Engineer: Which surface of the target, a PilZ domain-containing protein, does this helical minibinder cover?

Analyst: Mostly strands, where hydrophobic side chains lie among charged and polar ones. The structures and binding outcomes are all computed, and none has been measured.

Engineer: The target is: MGAKEDKSPRNYFRLEYPNEVRPRIFIDKNSYPVINLCEGGVKFAIDPRKDDVEAERVHEAVIVFHNSDQTEVIGKVIRSEKDSVVLKLSEGVPLQQIMAEQRFLLNKYGTLRRPLEEK

The starting binder, our first incumbent, is: MSIKDFYSQYKSEEGKRIYKGFEISIIALKYLFENDPDKDEETVTKMLIKSFKRYVKKLKKYHKVDKELEKEALKGAVKEFKKELKKIEKELKQ

This is the structural model for those sequences.
């Protein structure tokens, strides 16, 4: 119990995206901009007036990155906020893809910990 | 051979999920064609071919896949996709 889980690597390689380079996540026939991403989770923006992502369903989805690479993911909603949804991914983004995105963001913005200048 | 006919052979839950994933992938490719000026018909068609092969590879984890049917399904997917891209081009002309 205990010790091992705290591997807390849940936040390991969490990428926060500036607005202009956000990937898109496609669920069913809709798409949404990705706010942040790690191997096991994705947070994306919704318009609360018209979007409804069901909380009790397993969702198949496709994430399209800035370079047009696609990654297939499967997950469930674990948090719904006014303007965003978080999926916990049971089939997530490969580490190699996360590292490629990290290199892209570092090359373009010079930092990873949080988006600089999203203004 | 249509993608729907091809996938109808694979009635497992895994097969259905893989087919849905491929359908979403096609939606994503049409979005790129519509919204990214660097993504012309040739480029997104090559991406479709890669996507088709990737999803068939996933399907092969659960099912035996007939090579000739796979080949015919790819031809059908490309034909239908190009038809959909022409429809998108008409709509962009307004």
């Amino acid at each position: 119990m205990g010790a091992k889980e705290d591997k807390s690597p849940r936040n390991y390689f969490r990428l926060e995206y500036p607005n202009e380079v956000r990937p898109r996540i496609f669920i069913d026939k809709n798409s949404y901009p990705v706010i942040n991403l790690c191997e096991g989770g994705v947070k994306f923006a919704i318009d609360p007036r018209k979007d409804d992502v069901e909380a009790e369903r397993v969702h198949e989805a496709v994430i399209v990155f800035h370079n047009s690479d696609q990654t297939e993911v499967i997950g469930k909603v674990i948090r719904s906020e006014k303007d965003s949804v978080v999926l916990k991914l049971s089939e997530g983004v490969p580490l190699q893809q996360i590292m490629a995105e990290q290199r892209f963001l570092l090359n373009k913005y010079g930092t990873l910990r949080r988006p600089l200048e999203e203004k | 051979m249509s993608i729907k006919d091809f996938y109808s052979q694979y009635k497992s839950e895994e097969g259905k999920r893989i087919y849905k994933g491929f359908e979403i992938s096609i939606i994503a490719l049409k979005y790129l064609f519509e919204n990214d000026p660097d993504k012309d018909e040739e480029t997104v068609t090559k991406m479709l071919i890669k996507s088709f092969k990737r999803y068939v590879k996933k399907l092969k984890k659960y099912h035996k896949v007939d090579k000739e049917l796979e080949k015919e399904a790819l031809k059908g997917a490309v034909k239908e996709f190009k038809k959909e891209l022409k429809k998108i081009e008409k709509e962009l002309k307004q």

Binder Ala28 rests on target Phe26, and binder Leu29 grazes target Gln70. Would Ala28Glu/Leu29Met leave binding unaffected?

Analyst: No, predicted binding drops sharply, and no reliable pose emerges. A charged glutamate may sit badly against the aromatic ring, though this round cannot separate the changes.

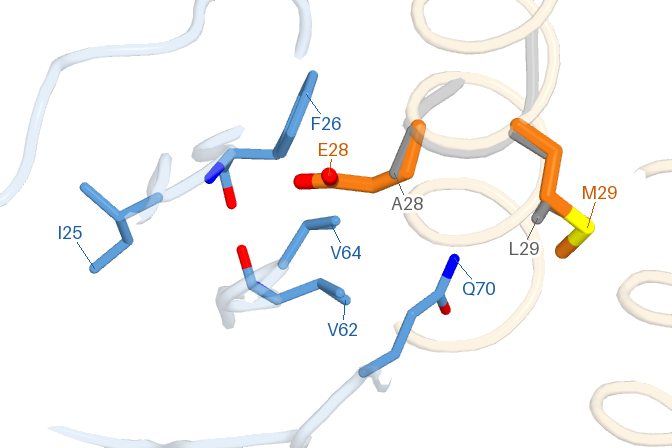
Ala28Glu/Leu29Met overlaid on the earlier pose near target Phe26, Val62 and Gln70, with old side chains gray, new ones orange and target residues blue. The close-ups each come from a single predicted structure, whose polar contacts are dashed; the text goes by what most predictions agree on, which may be fewer bonds.

Engineer: Binder Tyr31 lies against target Arg24 and Phe26, hydrogen-bonding to the arginine; binder Ser51 has no steady partner. Gain, loss or no change from Tyr31Asp/Ser51Asn?

Analyst: No change is predicted. Asp31 keeps only Phe26, while Asn51 hydrogen-bonds to target Gln70, perhaps compensating. Bonds from binder Ser25 and Lys39 disappear.

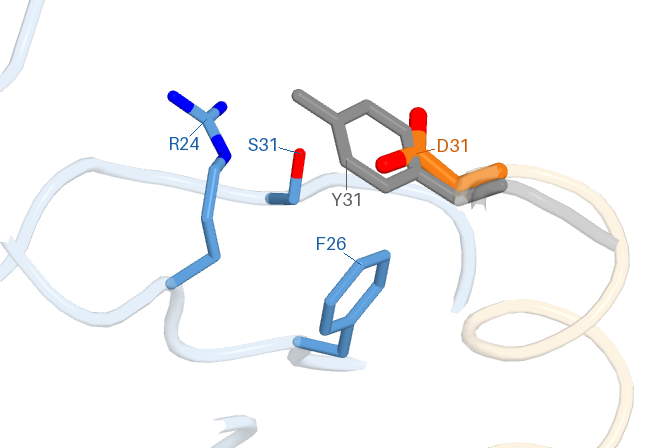
Tyr31Asp beside target Arg24 and Phe26.

Engineer: Binder Gly21 skims target Val62, and binder Ile27 meets target Phe26 and Lys29. What's Gly21Ala/Ile27Met likely to do to binding?

Analyst: Likely diminish it. Met27 keeps the same partners and Ala21 adds only a faint touch on target Glu72, so the contacts don't explain the decline.

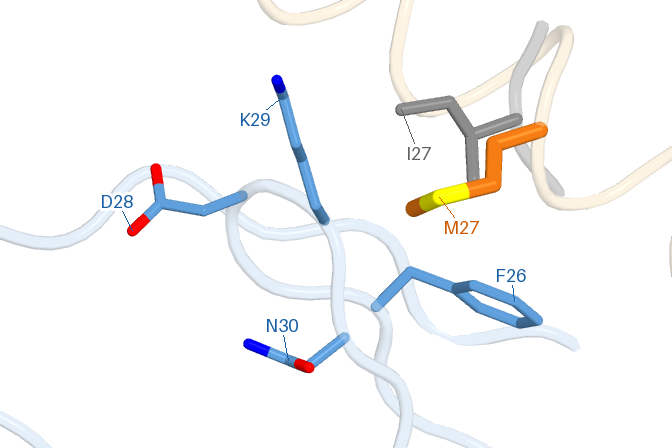
Ile27Met beside target Phe26 and Lys29.

Engineer: Binder Lys20 and Arg54 form salt bridges with target Asp28 and Glu72; binder Ser25 and Lys39 hydrogen-bond to target Gln70 and Ser68. How should Lys20Phe/Ser25Ala/Lys39Arg/Arg54Asp compare with the incumbent?

Analyst: Likely far weaker, without a dependable pose. Removing both bridging charges and facing Glu72 with another acid are plausible causes.

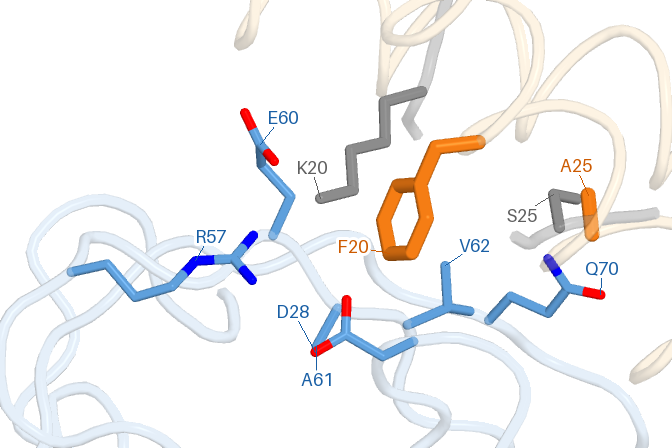
Lys20Phe/Ser25Ala near target Asp28, Arg57 and Gln70.

Engineer: Binder Ile24 nestles against target Phe26, Glu60 and Val62, and binder Ser25 bonds to target Gln70. Should I expect Ile24Arg/Ser25Asn to boost binding?

Analyst: No, expect a steep decline; the complex cannot be placed with confidence. Arginine probably brings a hard-to-bury charge onto the hydrophobic patch, although asparagine may contribute.

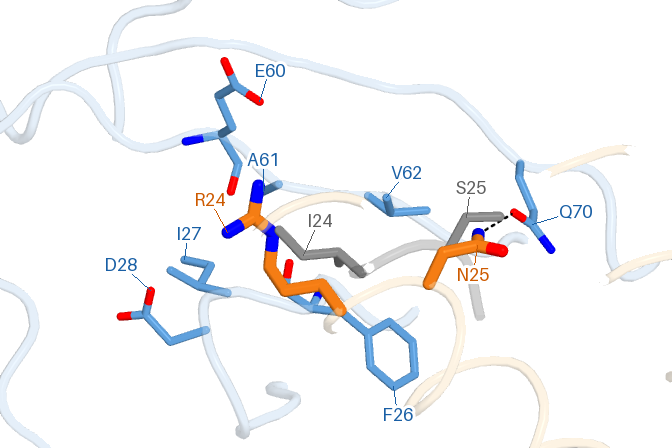
Ile24Arg/Ser25Asn near target Phe26, Glu60, Val62 and Gln70.

Engineer: Binder Ser25 still bonds to target Gln70, and binder Ile27 meets target Phe26 and Lys29. Binder Gln9 and His63 lack steady contacts. Would Gln9Lys/Ser25Leu/Ile27Asn/His63Tyr leave binding unaffected?

Analyst: No, predicted binding rises, making this the incumbent. Leu25 settles on target Val62, Asn27 makes only light contact, and Lys9 and Tyr63 stay unengaged. Binder Ala28 also reaches Val62, and binder Asp36 replaces Lys39 in bonding to target Ser68, while binder Tyr31 loses its hydrogen bond. Fuller hydrophobic coverage may help, but no change is isolated.

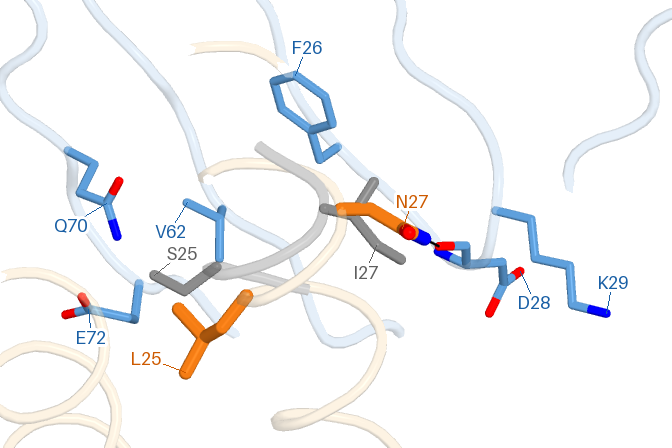
Ile27Asn/Ser25Leu near target Phe26, Lys29 and Val62.

Engineer: Binder Asn27 brushes target Phe26, Asp28 and Lys29, and binder Ser51 now hydrogen-bonds to target Gln70 and Glu72. Gain, loss or no change from Asn27Arg/Ser51Lys?

Analyst: A large predicted loss. Arg27 gains packing and bonds to the target backbone at Asp28 and Asn30, but Lys51 merely leans on Gln70, and binder Asp36 loses its bond. The new contacts may not repay those lost hydrogen bonds.

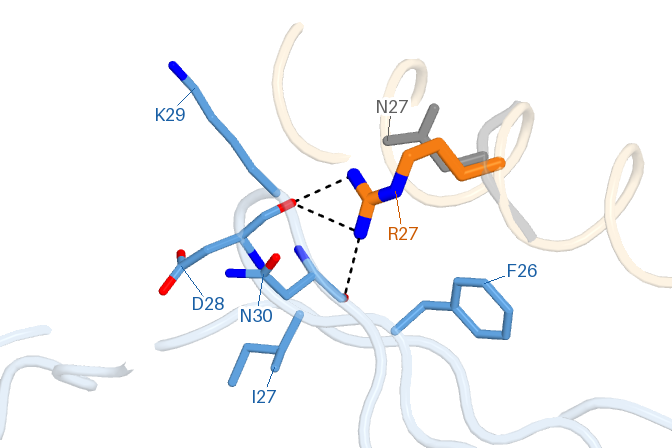
Asn27Arg beside target Phe26, Asp28, Lys29 and Asn30.

Engineer: Binder Leu32 sits on target Val64 and Ser68; binder Leu85 has no steady contact. What's Leu32Ile/Leu85Ile likely to do?

Analyst: Likely enhance binding, and both changes are kept. Ile32 retains those partners and adds target Gln70, so its branching may fit better. Ile85 stays off the target, though it could act through the fold.

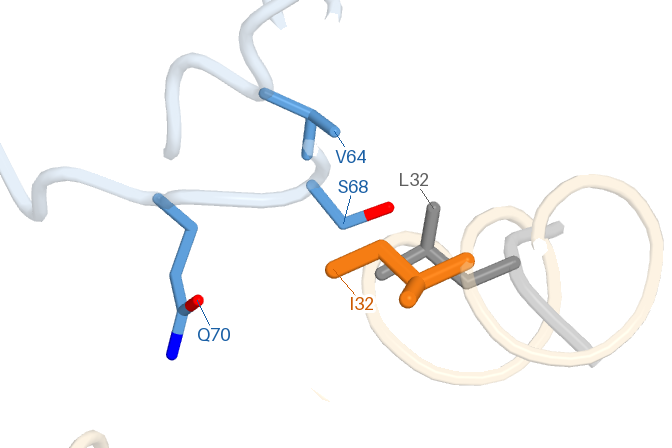
Leu32Ile beside target Val64, Ser68 and Gln70.

Engineer: Binder Lys58 bonds to the backbone of target Glu72 and touches target Glu91; binder Leu59 grazes target Ile74. What is the expected outcome of Lys58Arg/Leu59Lys?

Analyst: Likely much weaker binding than the incumbent's. Arg58 bridges to Glu91 and Lys59 to target Glu60, but the backbone bond goes, as do binder Arg17's bridge to Glu60 and binder Leu25's packing on target Val62. The new pairs seem to displace useful contacts.

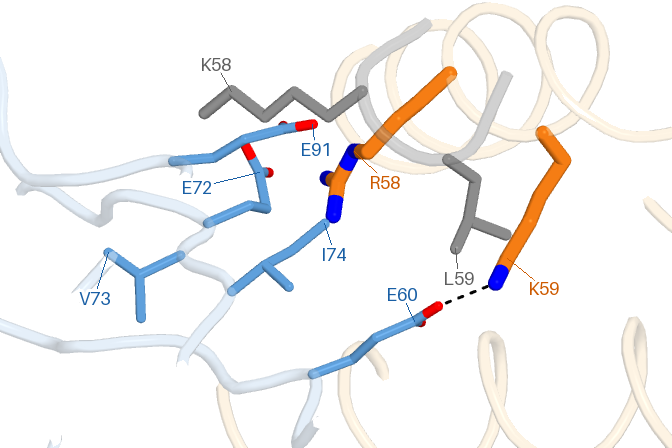
Lys58Arg/Leu59Lys near target Glu60, Glu72 and Glu91.

Engineer: Binder Tyr31 covers target Arg24, Phe26 and Val64, and binder Tyr55 covers target Glu60 and Glu72. Binder Glu23 skims target Lys29, and binder Lys39 skims target Asn67 and Ser68. Should I expect Glu23Trp/Tyr31Met/Lys39Gln/Tyr55Lys to boost binding?

Analyst: No, expect a severe decline, with no trustworthy pose. Losing two broad rings may matter, though the earlier tolerance of Asp31 cautions against blaming position 31.

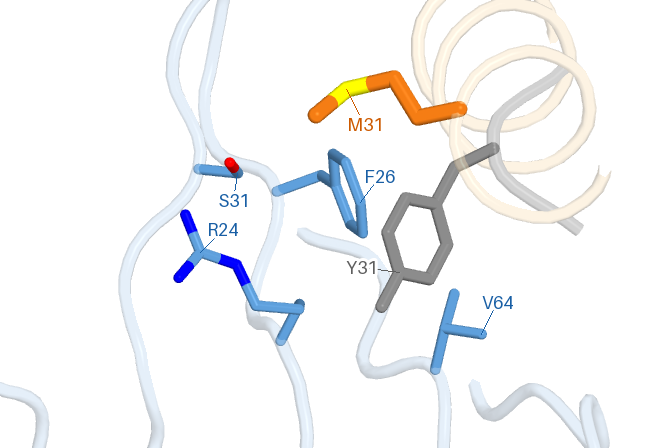
Tyr31Met beside target Arg24, Phe26 and Val64.

Engineer: Binder Lys20 pairs with target Asp28 near target Arg57, and binder Glu23 brushes target Lys29. Binder Lys58 holds target Glu72's backbone, and binder Lys61 bridges to target Glu91. Would Lys20Glu/Glu23Gln/Lys58Arg/Lys61Met leave binding unaffected?

Analyst: No, it is predicted to drop. Glu20 pairs with Arg57 but approaches the like-charged target Glu60, while Gln23 and Met61 find no steady partners. Arg58 again trades the backbone bond for a Glu91 bridge, possibly a poor exchange.

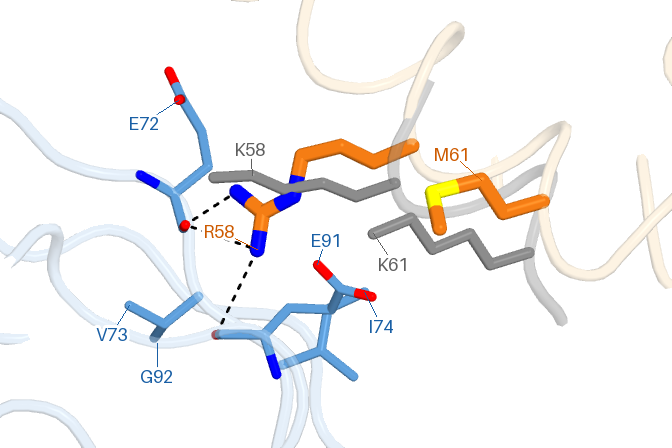
Lys58Arg/Lys61Met near target Glu72 and Glu91.

Engineer: Binder Asn27 lightly touches target Phe26 and Asp28, and binder Ile32 meets target Val64, Ser68 and Gln70. Binder Tyr63 and Lys67 lack steady partners. Gain, loss or no change from Asn27Ile/Ile32Leu/Tyr63His/Lys67Glu?

Analyst: A predicted loss. Ile27 regains packing on Phe26 and target Lys29, Leu32 loses Gln70, and the others remain unengaged. That fits a preference for isoleucine at 32 without isolating it.

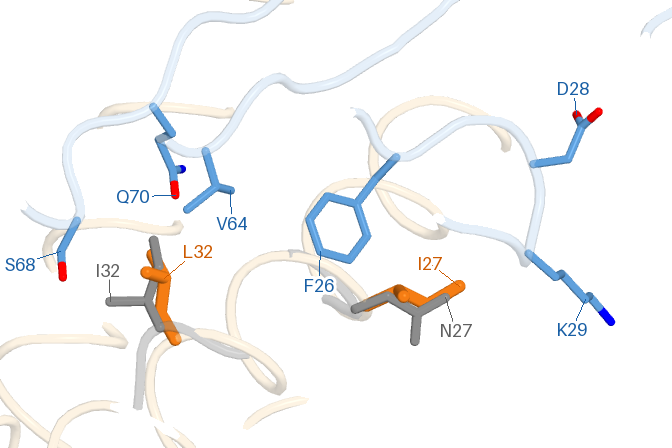
Ile32Leu/Asn27Ile near target Phe26, Val64 and Gln70.

Engineer: Binder Leu29 and Leu59 just graze target Gln70 and Ile74, respectively. What's Leu29Met/Leu59Ala likely to do to binding?

Analyst: Likely nothing. Met29 presses on Gln70, binder Ser51 loses its bond there, and Ala59 still skims Ile74. Tolerance of methionine here points toward Ala28Glu as the first round's problem.

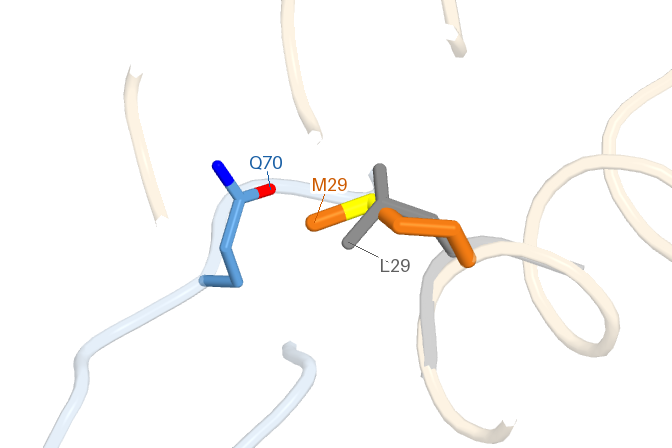
Leu29Met beside target Gln70.

Engineer: Binder Glu23 brushes target Lys29, and binder Tyr62 touches and hydrogen-bonds to target Glu91. How should Glu23Arg/Tyr62Phe compare with the incumbent?

Analyst: Binding is likely comparable. Arg23 has no steady partner, and Phe62 keeps the packing without the bond, suggesting the hydroxyl is dispensable.

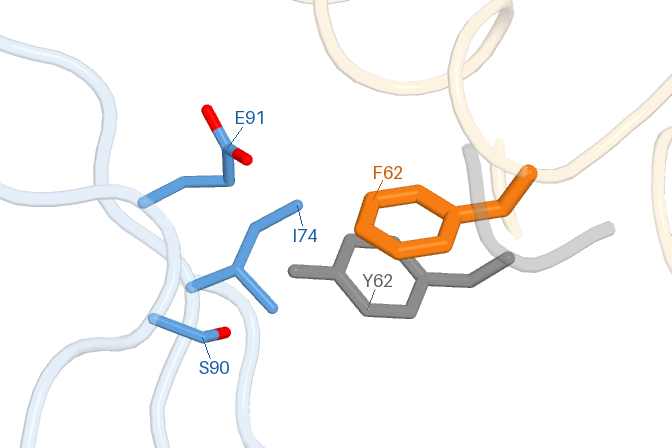
Tyr62Phe beside target Ile74, Ser90 and Glu91.

Engineer: Binder Lys20 bridges to target Asp28, and binder Ile32 rests on target Val64, Ser68 and Gln70. Should I expect Lys20Glu/Ile32Ser to boost binding?

Analyst: No, expect a decline. Glu20 loses the bridge and nears target Glu60, Ser32 hardly reaches its neighbours, and binder Asp36 releases Ser68. Both charge repulsion and lost bulk could contribute.

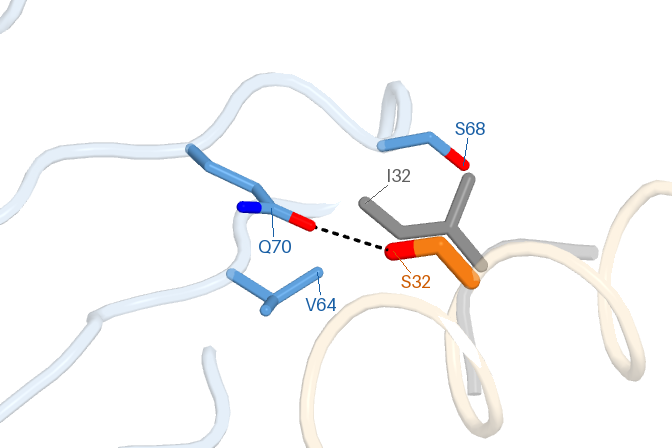
Ile32Ser beside target Val64, Ser68 and Gln70.

Engineer: Binder Asn27 skims target Phe26 and Asp28, and binder Ala28 sits on target Phe26 and Val62. Binder Ser51 bonds to target Gln70 and Glu72, and binder Arg54 bridges to Glu72. Would Asn27Ala/Ala28Glu/Ser51Ala/Arg54Asn leave binding unaffected?

Analyst: No, predicted binding falls heavily. Ala27 still makes light contact, while Ala51 and Asn54 forfeit the polar bonds. Glu28 lies on Phe26 and target Val64, and binder Tyr31 loses Val64. Crowding by a charged group and a weaker hold on Glu72 are both plausible.

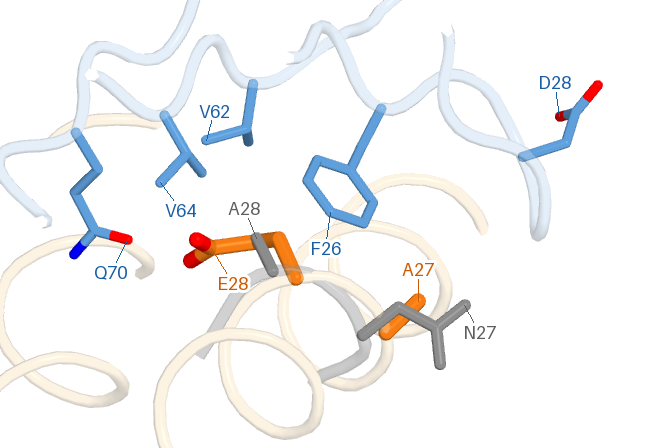
Ala28Glu/Asn27Ala near target Phe26, Val62 and Val64.

Engineer: Binder Gly15 has no steady contact, and binder Leu29 grazes target Gln70. Gain, loss or no change from Gly15Ala/Leu29Ala?

Analyst: A predicted gain, so both are kept. Neither alanine steadily touches the target. Binder Arg54 gains a bond to Gln70's backbone, while binder Ile24 and Ala28 lose target Ala61 and Val62, respectively. Replacing glycine may steady the helix, and trimming leucine may let the interface settle, but both are inferences.

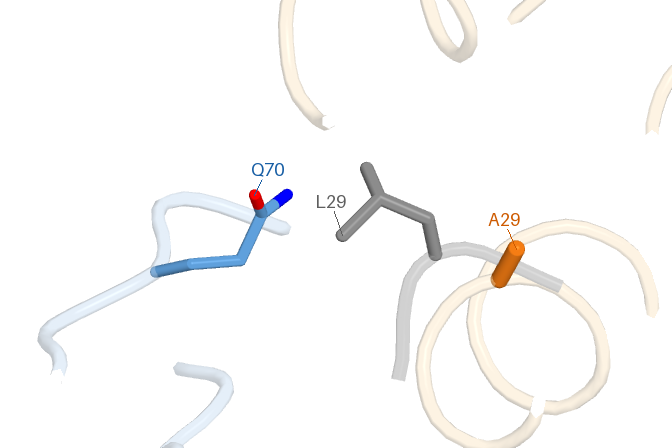
Leu29Ala near target Gln70.

Engineer: Which design is best overall?

Analyst: That last one, predicted to bind far better than the start, with a confidently modelled interface. It carries Gln9Lys/Gly15Ala/Ser25Leu/Ile27Asn/Leu29Ala/Leu32Ile/His63Tyr/Leu85Ile, giving: MSIKDFYSKYKSEEAKRIYKGFEILINAAKYIFENDPDKDEETVTKMLIKSFKRYVKKLKKYYKVDKELEKEALKGAVKEFKKEIKKIEKELKQ

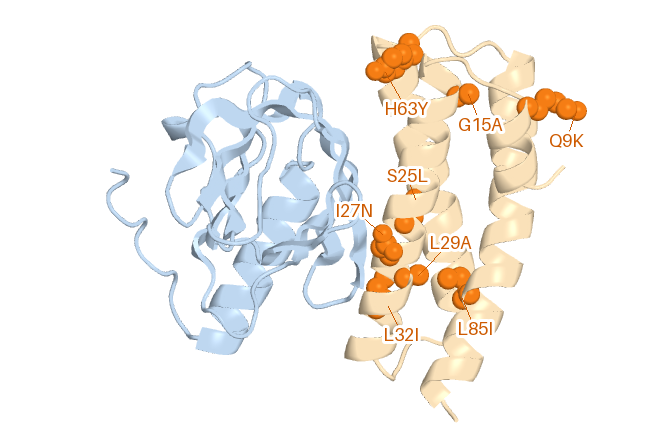
The final complex, with the target pale blue, the binder pale orange and side chains differing from the start as orange spheres.

Engineer: So what does this target want from a binder?

Analyst: The predictions favor hydrophobic cover for target Phe26, Val62 and Val64, supplied by binder Ile24, Leu25, a small Ala28, Tyr31 and Ile32. Around it, they favor positive side chains facing acids: binder Arg17 to target Glu60, Lys20 to Asp28, Arg54 and Lys58 to Glu72, and Lys61 to Glu91. Binder Ser51 and Asp36 hydrogen-bond to target Glu72 and Ser68, and rings at binder 55 and 62 lie against the glutamates.

They disfavor designs with charge at binder 24 or 28, acids at 20 or 54, serine at 32, or arginine at 58. Those changes all come in combinations, so the individual blame is inferred. Extra contacts that displace existing hydrogen bonds are also worth treating warily.